# Nanobody swaps against a bacterial tissue inhibitor of metalloproteinase

The target was a tissue inhibitor of metalloproteinase from Winogradskyella wandonensis, possibly a single domain of the full protein. The binder was a 122-residue nanobody, numbered sequentially rather than by an antibody scheme. All structures and binding changes reported here are the predictions of a computational model, not observations.

Target sequence: MNDVKTEFKNSDIVLVGKVISKQEIDSEKGKINKFQVKVYRFYKGLNEKKTVAVYSPKGASSCGVNFEIGKVYILYGFEDGVFERYKTGKFAKSETYWTSRCHRNRKYSKQEISLIKKIATN

Starting nanobody: QVQLQESGGGLVQAGGSLRLSCAKSGRGYLVLEFGWFRQAPGKEREFVAAIVVYSGRTNYADSVKGRFTILRDKGMNTAYLQMNSLEPEDTAVYYCAAYAMNLSTGRREIFWGQGTQVTVSS

Modelled complex:
Amino acid sequence: MNDVKTEFKNSDIVLVGKVISKQEIDSEKGKINKFQVKVYRFYKGLNEKKTVAVYSPKGASSCGVNFEIGKVYILYGFEDGVFERYKTGKFAKSETYWTSRCHRNRKYSKQEISLIKKIATN
Amino acid sequence: QVQLQESGGGLVQAGGSLRLSCAKSGRGYLVLEFGWFRQAPGKEREFVAAIVVYSGRTNYADSVKGRFTILRDKGMNTAYLQMNSLEPEDTAVYYCAAYAMNLSTGRREIFWGQGTQVTVSS
């Protein structure tokens, strides 16, 4: 588990949001969790959307995360669409994000937010 | 531990069609995005098409828009490139790429296939 500074640097997005729904989706190796997240604040990433999709593998042995519906989390995630960069020279804006249990996701805490704010006031 | 196997290349007359396939084998990764690239003799490898697996969003190089379609089998580790209205300028080695998350660590990597030759004769 990375510390907050390392995790922030390695993430494409860092946000606080409430998980409003969860959907299981079939995949090659099993289920994927698709979460709809009401975003209260982005600390990293360019997104104007109030709700985003956050995907994760399902299953403890697969770095799966299982967020509780109705709970507020601090999320560290990354974007897909990396090959699209060859067309534009930069990332396309994304409405879909990925995370996992191997990332620094956690329930909301003022202590973690305080650390994030110090890093994000660049 | 991930291997990508391209197939479906060959010799075709101008105006013809080919469908390329890219099958992922190996364990421990979840594919997030497939891409197709190509390299003609004496030229740099160039972007052809990409598909974000779970959103379905696609992008194409301008030179192939309207002629090529990238597809993915739902629930399978296979991507396709349907190439219609082929031109001699499409002659190249075509490479499959996959952006995938390691299910043990959450880290992301890009894997490349060995390539398949497409030759378009006039």

The site centred on target residues F78 to K87, which run from a strand through a loop (D80, G81, V82) into a helix (F83, E84, Y86, K87). It also took in strand residues I32, Y55 and W98 and the loops carrying C63 and H103. In the starting design, binder F37, F47, A97, Y99 and I110 surrounded target F83, while binder L30, L32, Y54 and M101 met target W98.

Each round was compared with the best design so far, called the reference.

## The contacts around target W98

Round 1 combined L to K at position 32, in CDR1, with G to S at position 106, in CDR3. Binder L32 had packed against target F78 and W98, and G106 had grazed target C63, F78, S100, C102 and H103. The pair was predicted to be deleterious and was dropped.

The nanobody shifted on the target. The lysine formed a salt bridge with target D12 and a hydrogen bond to the backbone of target N10, while the serine found no lasting partner. Binder L30 also left target I32 and W98. A charged side chain probably suited the aromatic patch poorly, although the serine may have shared the cost.

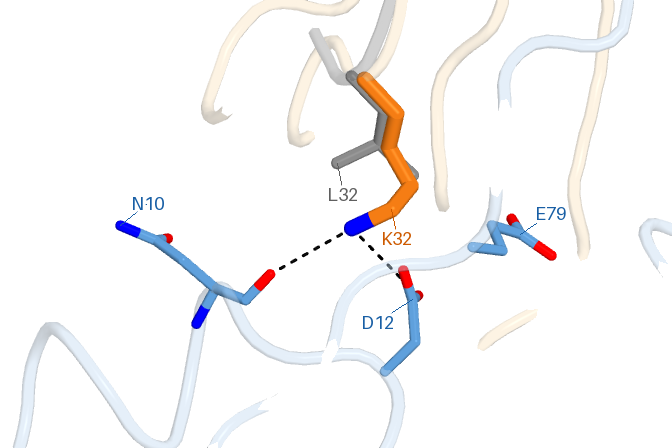
The L to K swap at position 32 with target N10, D12 and E79, the old binder overlaid on the new pose (old side chain gray, new one orange, target residues blue). Only one of the repeated predictions is pictured each time, with dashes for its possible hydrogen bonds; the text goes by what most predictions agree on, which may be fewer bonds.

Round 2 made two swaps: Y to R at position 29, in CDR1, and S to A at position 55, in CDR2. Binder Y29 had no persistent target contact, and S55 had only brushed target T96. Together they were predicted to be beneficial, and the variant became the reference.

The arginine stayed clear of the target, and the alanine lightly touched target Y55 and T96. Elsewhere, binder R108 gained a salt bridge with target D12 and a hydrogen bond to the N10 backbone, while binder N59 lost its hydrogen bond to target K87. The contacts at the swapped positions did not explain the gain.

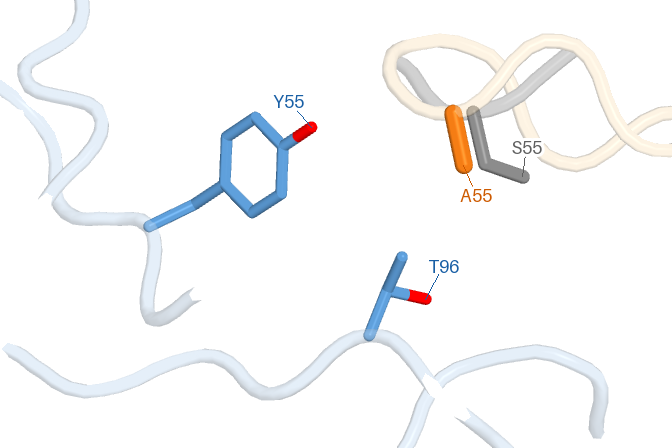
The S to A swap at position 55, beside target Y55 and T96.

## The target loop from D80 into the helix

Round 3 paired E to L at position 33, in CDR1, with R to M at position 57, in CDR2. Binder E33 had hydrogen-bonded to the backbone of target G81, V82 and F83, and R57 had formed salt bridges with target D80 and E84. The prediction was strongly deleterious, so the reference stood.

The model could not place this variant reliably. A carboxylate can accept hydrogen bonds from exposed backbone NH groups, whereas leucine cannot, and methionine offers no charge to an acidic surface. Either loss could have been responsible.

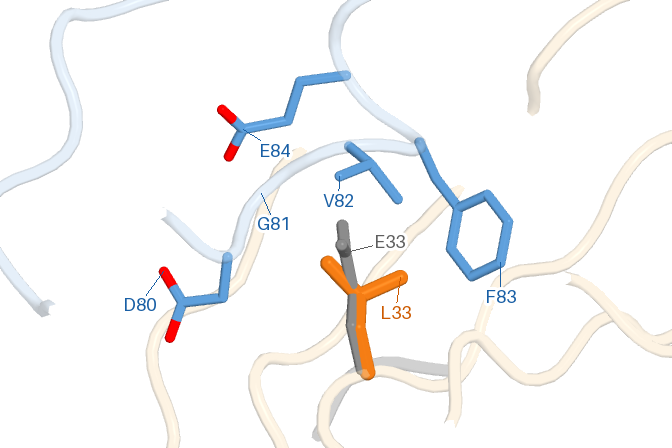
The E to L swap at position 33, overlaid on the reference pose, with target D80 to E84.

Round 4 tested E to D at position 33 alone, shortening the side chain that bonded to the backbone of target G81, V82 and F83. This swap was predicted to be beneficial and was carried forward.

The aspartate kept the hydrogen bonds to G81 and V82 and packed against target D80, G81 and F83. It gave up the bond to F83 and sat near the like charge of D80. The salt bridges from binder R57 to target D80 and from binder R108 to target D12 also disappeared. The contacts therefore did not obviously account for the gain, though a shorter, less flexible acid may have fitted the loop more snugly.

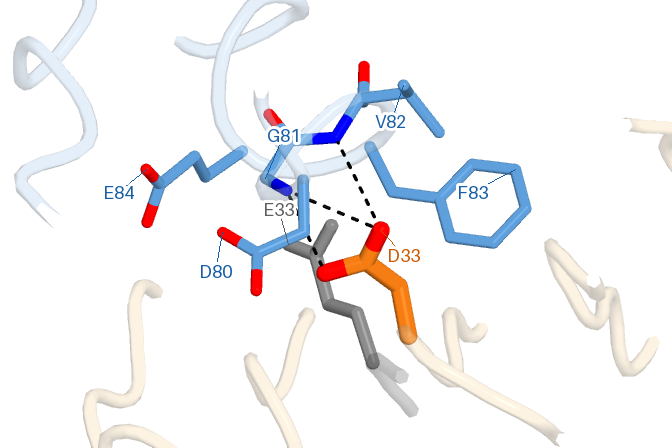
The E to D swap at position 33, with target D80, G81, V82, F83 and E84.

## CDR3 beside target C63 and H103

Round 5 introduced G to T at position 106, where the glycine had made only glancing contact with target C63, S100, C102 and H103. Threonine was predicted to be deleterious and was not retained.

It packed against target C63 and H103, but the backbone hydrogen bond between binder L103 and target C63 was lost. The branched side chain may have pushed the CDR3 loop out of its preferred shape.

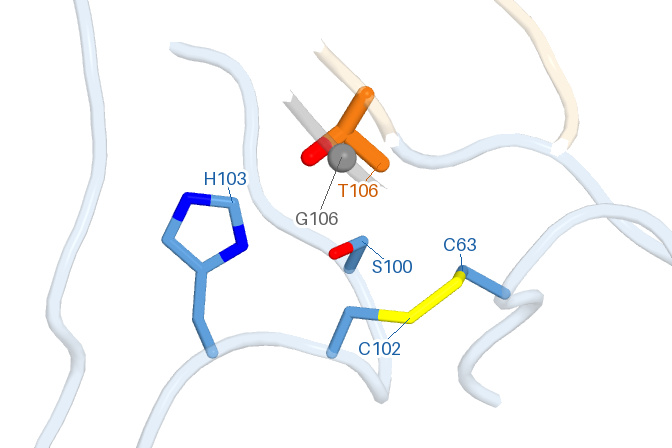
The G to T swap at position 106, with target C63, S100, C102 and H103.

In round 6, the same lightly contacting glycine was replaced by a polar amide, G to N at position 106. The predicted effect was deleterious, and glycine stayed.

The asparagine hydrogen-bonded to target S100 and H103 and packed on H103, and binder K24 gained a salt bridge with target E28. The L103 backbone bond survived, so its loss could not be the whole explanation at this position. More plausibly, the loop relied on the flexibility or small size of glycine.

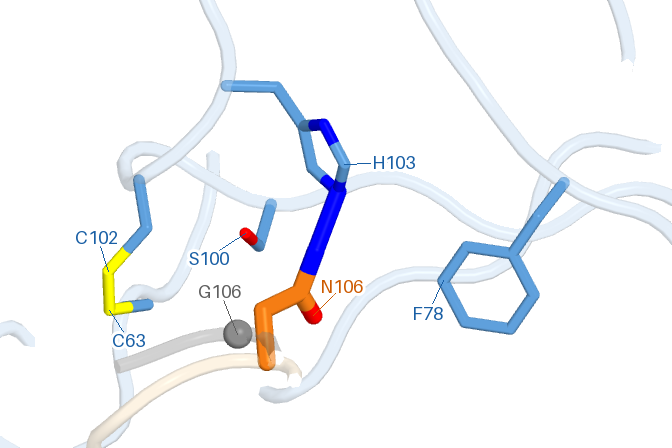
The G to N swap at position 106, with target C63, F78, S100, C102 and H103.

## CDR2 and target E84

Round 7 combined A to V at position 55 with R to E at position 57. Binder A55 had skimmed target T96, and R57 had held a salt bridge with target E84. The combination was predicted to be deleterious and was set aside.

The valine packed on T96, but the glutamate put a negative charge next to E84, and binder A50 lost its contact with that residue. Turning an attraction into a repulsion was the likelier cause, although neither swap was tested alone.

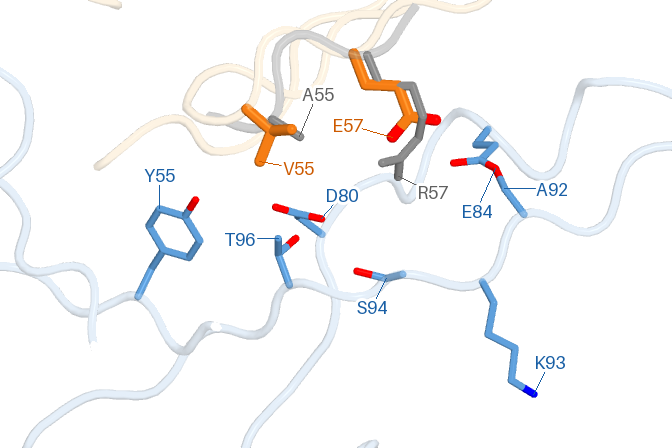
The swaps R to E at position 57 and A to V at position 55, with target residues including Y55, D80, E84 and T96.

## CDR3 from its base to its tip

Round 8 made the swaps A to Y at position 97 and R to M at position 108. Binder A97 had lain against target F83, while R108 had packed on target F78 and hydrogen-bonded to the N10 backbone. These swaps were predicted to be strongly deleterious, and both were discarded.

No dependable pose emerged. Tyrosine may have filled the space that F83 occupied, and methionine could not have reproduced the arginine's hydrogen bond. The two effects could not be separated.

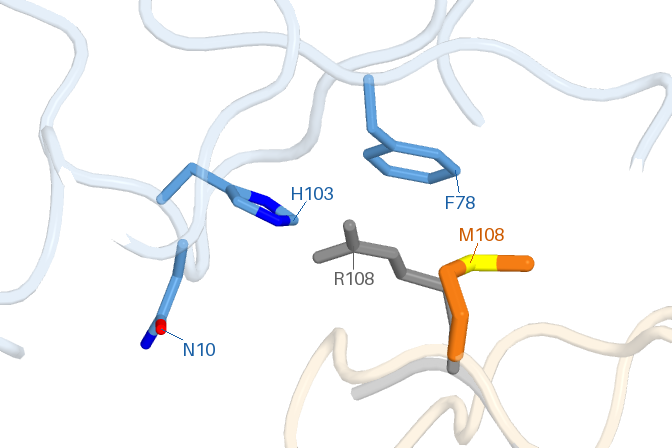
The R to M swap at position 108, overlaid on the reference pose, with target N10, F78 and H103.

Round 9 tried G to R at position 106, placing a long, charged side chain where glycine had grazed target C63, S100, C102 and H103. It was predicted to be deleterious, leaving the reference unchanged.

The arginine formed a salt bridge with target E7, hydrogen-bonded to the backbone of target C102 and packed on C102 and H103. As with threonine, binder L103 lost its backbone bond to target C63. Branched, polar and charged replacements had all added contacts yet fared worse, which suggested that the loop needed glycine itself.

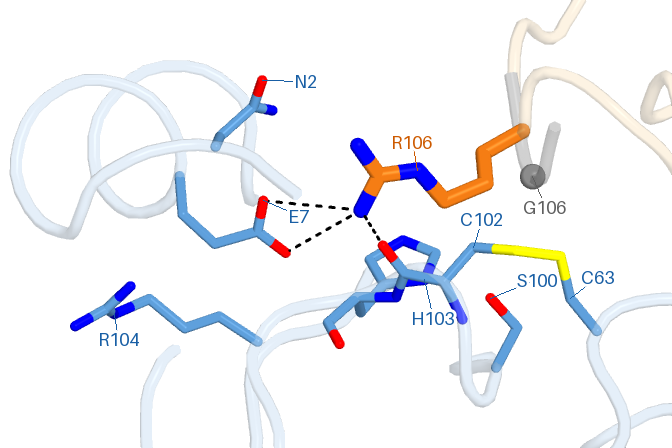
The G to R swap at position 106, with target residues including E7, C63, C102 and H103.

## CDR1 and CDR2 along target F78 to E84

Round 10 tested D to Y at position 33. The aspartate had hydrogen-bonded to the backbone of target G81 and V82 and packed against target D80, G81 and F83. Tyrosine was predicted to be strongly deleterious and was rejected.

The model found no convincing arrangement of the complex. The ring was probably too large for this position and unable to stand in for the carboxylate. Because it was a single swap, it showed that a change at position 33 was enough to disrupt the predicted interface.

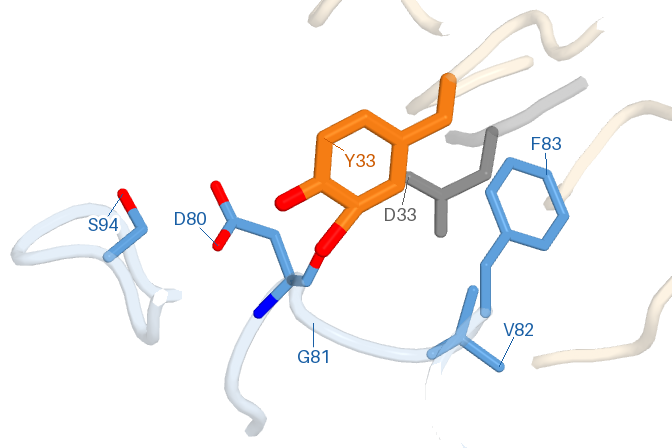
The D to Y swap at position 33, with target D80, G81, V82, F83 and S94.

Round 11 coupled D to E at position 33 with V to A at position 53, in CDR2. Binder D33 had bonded to the backbone of target G81 and V82, whereas V53 had no regular target contact. The model predicted a deleterious effect, and neither swap was kept.

The glutamate recovered the hydrogen bond to the target F83 backbone but approached the like charge of target E84, and the alanine remained out of contact. Binder R57 regained target D80 and the backbone of binder Y60 bonded to target K87, while binder M101 came off target W98. The result agreed with the preference for aspartate in round 4, though the alanine may have contributed.

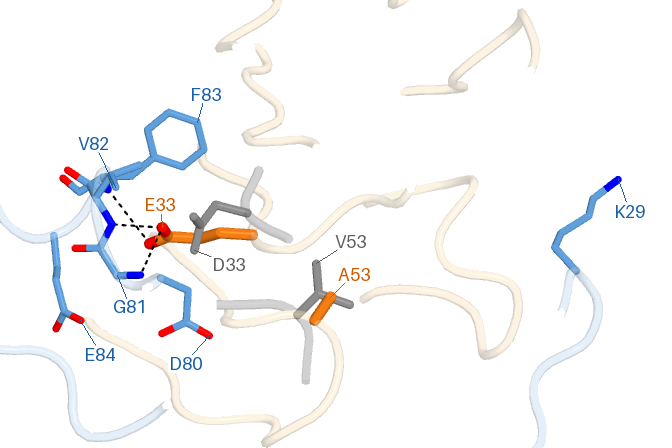
The swaps D to E at position 33 and V to A at position 53, with target K29 and D80 to E84.

Round 12 combined L to I at position 32 with S to R at position 104, in CDR3. Binder L32 had packed on target F78 and W98, and S104 had lightly touched target C63 and C102. The pair was predicted to be beneficial and became the new reference.

The isoleucine kept W98 and exchanged F78 for target D80, while the arginine made the same faint contacts as the serine. Binder R57 recovered its salt bridge with D80, and the unfavorable charge pairing of binder D33 with D80 disappeared. A better arrangement around D80 may have underlain the gain, but it could not be credited to either swap alone.

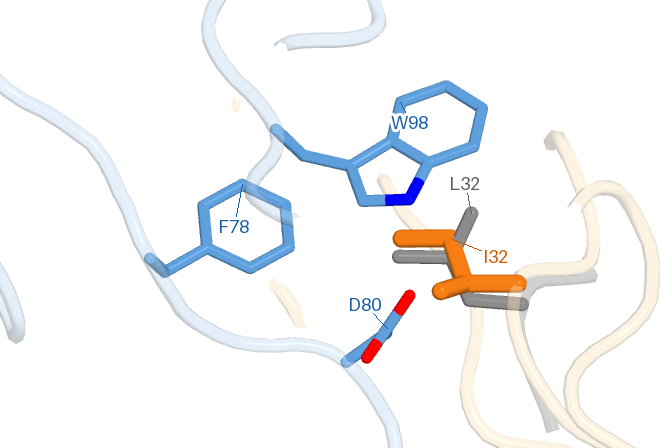
The L to I swap at position 32, with target F78, D80 and W98.

Round 13 introduced G to A at position 35, in CDR1, and V to H at position 52, in CDR2. Binder G35 had just reached target F83, and V52 had packed on target D80. A strongly deleterious effect was predicted, and the reference was retained.

The alanine packed on F83, and the histidine hydrogen-bonded to D80 and packed on D80 and target E84. Binder D33 lost its packing on D80 and its bond to the target G81 backbone, gaining bonds to the backbone of F83 and E84. Binder L30 also lost target I32. The added bulk at one or both positions probably displaced the target loop from its former seat.

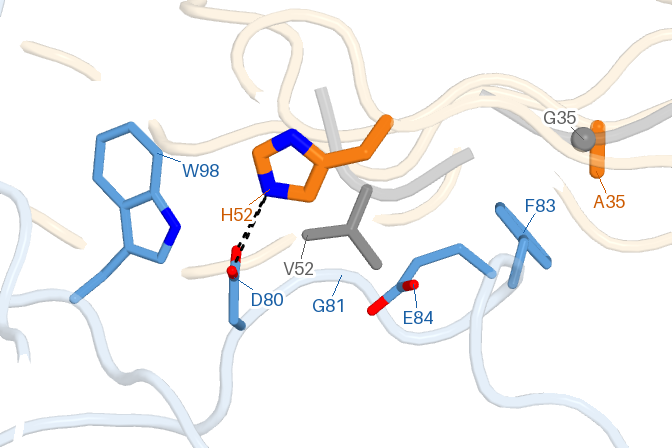
The swaps V to H at position 52 and G to A at position 35, with target D80, G81, F83, E84 and W98.

Round 14 paired D to N at position 33 with R to T at position 108. Binder D33 had packed along target D80 to F83 and bonded to the G81 and V82 backbone, while R108 had rested on target F78. This pair was predicted to be strongly deleterious and was not adopted.

The pose moved, and neither new residue held a stable target contact. Binder F47 lost target Y86 and K87, and binder A50 lost target E84. Asparagine is about the size of aspartate, so the result suggested that charge mattered at position 33, although the loss of R108 could also have been responsible.

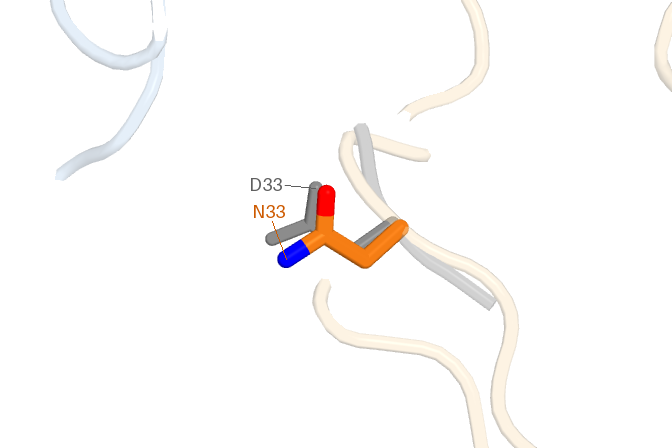
The D to N swap at position 33, with the old binder overlaid on the new pose.

Round 15 tested G to N at position 35, where the glycine had only skirted target F83. On its own, this swap was predicted to be strongly deleterious, and it was dropped.

The complex could no longer be modelled with confidence. Together with round 13, this suggested that the absence of a side chain at position 35 left the room that F83 needed.

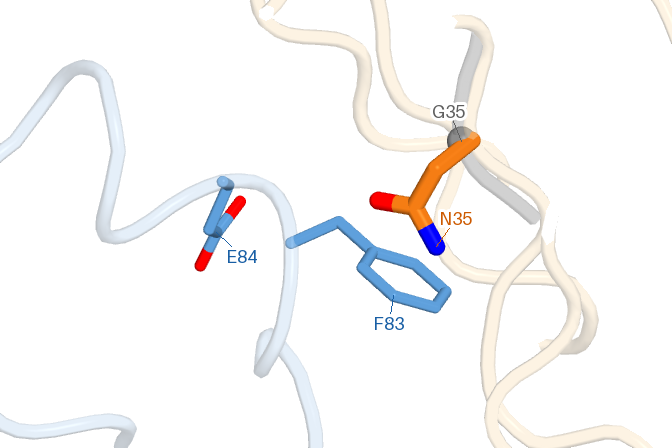
The G to N swap at position 35, overlaid on the reference pose, with target F83 and E84.

## The resulting design

The best design overall came from round 12. It carried Y to R at position 29, L to I at position 32, E to D at position 33, S to A at position 55 and S to R at position 104. It was predicted to bind far better than the starting nanobody, and its interface was modelled with confidence.

Final nanobody: QVQLQESGGGLVQAGGSLRLSCAKSGRGRLVIDFGWFRQAPGKEREFVAAIVVYAGRTNYADSVKGRFTILRDKGMNTAYLQMNSLEPEDTAVYYCAAYAMNLRTGRREIFWGQGTQVTVSS

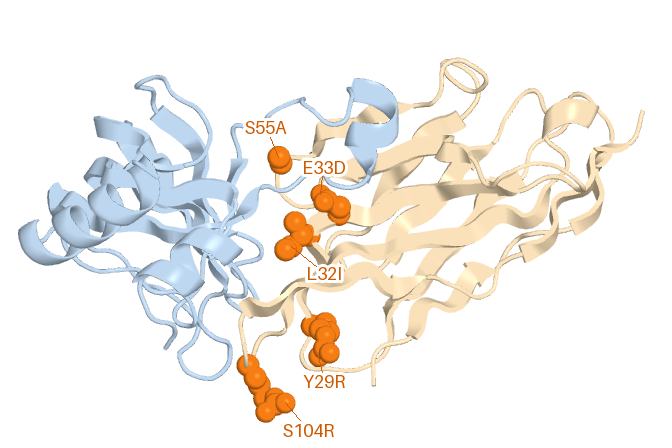
The whole final complex, with the target pale blue, the binder pale orange and the side chains that differ from the start as orange spheres.

## What the target wants from a binder

The predictions favored an acid at binder position 33, preferably aspartate, to accept hydrogen bonds from the backbone of target G81 and V82. Next to it, they favored a roomy hydrophobic pocket for target F83, lined by binder F37, A50, A97, Y99 and I110 and left open by G35. Target W98 was covered by binder L30, I32, Y54 and M101, and target F78 by binder Y99, M101 and R108. Many of these lining residues were never varied, so their roles rested on modelled contacts alone.

Around this core, the favored design had arginine at position 57 facing target D80 and E84, valine at position 52, and glycine at position 106 in the loop that brought binder L103 to the target C63 backbone.

The predictions argued against tyrosine at position 33, asparagine at position 35 and every replacement tried at position 106. With less certainty, because the swaps came in pairs, they also disfavored other uncharged residues at position 33, lysine at position 32, added bulk at positions 35, 52 and 97, and the loss of arginine at positions 57 and 108. New contacts alone were a poor guide, since several variants that gained them were predicted to bind less well.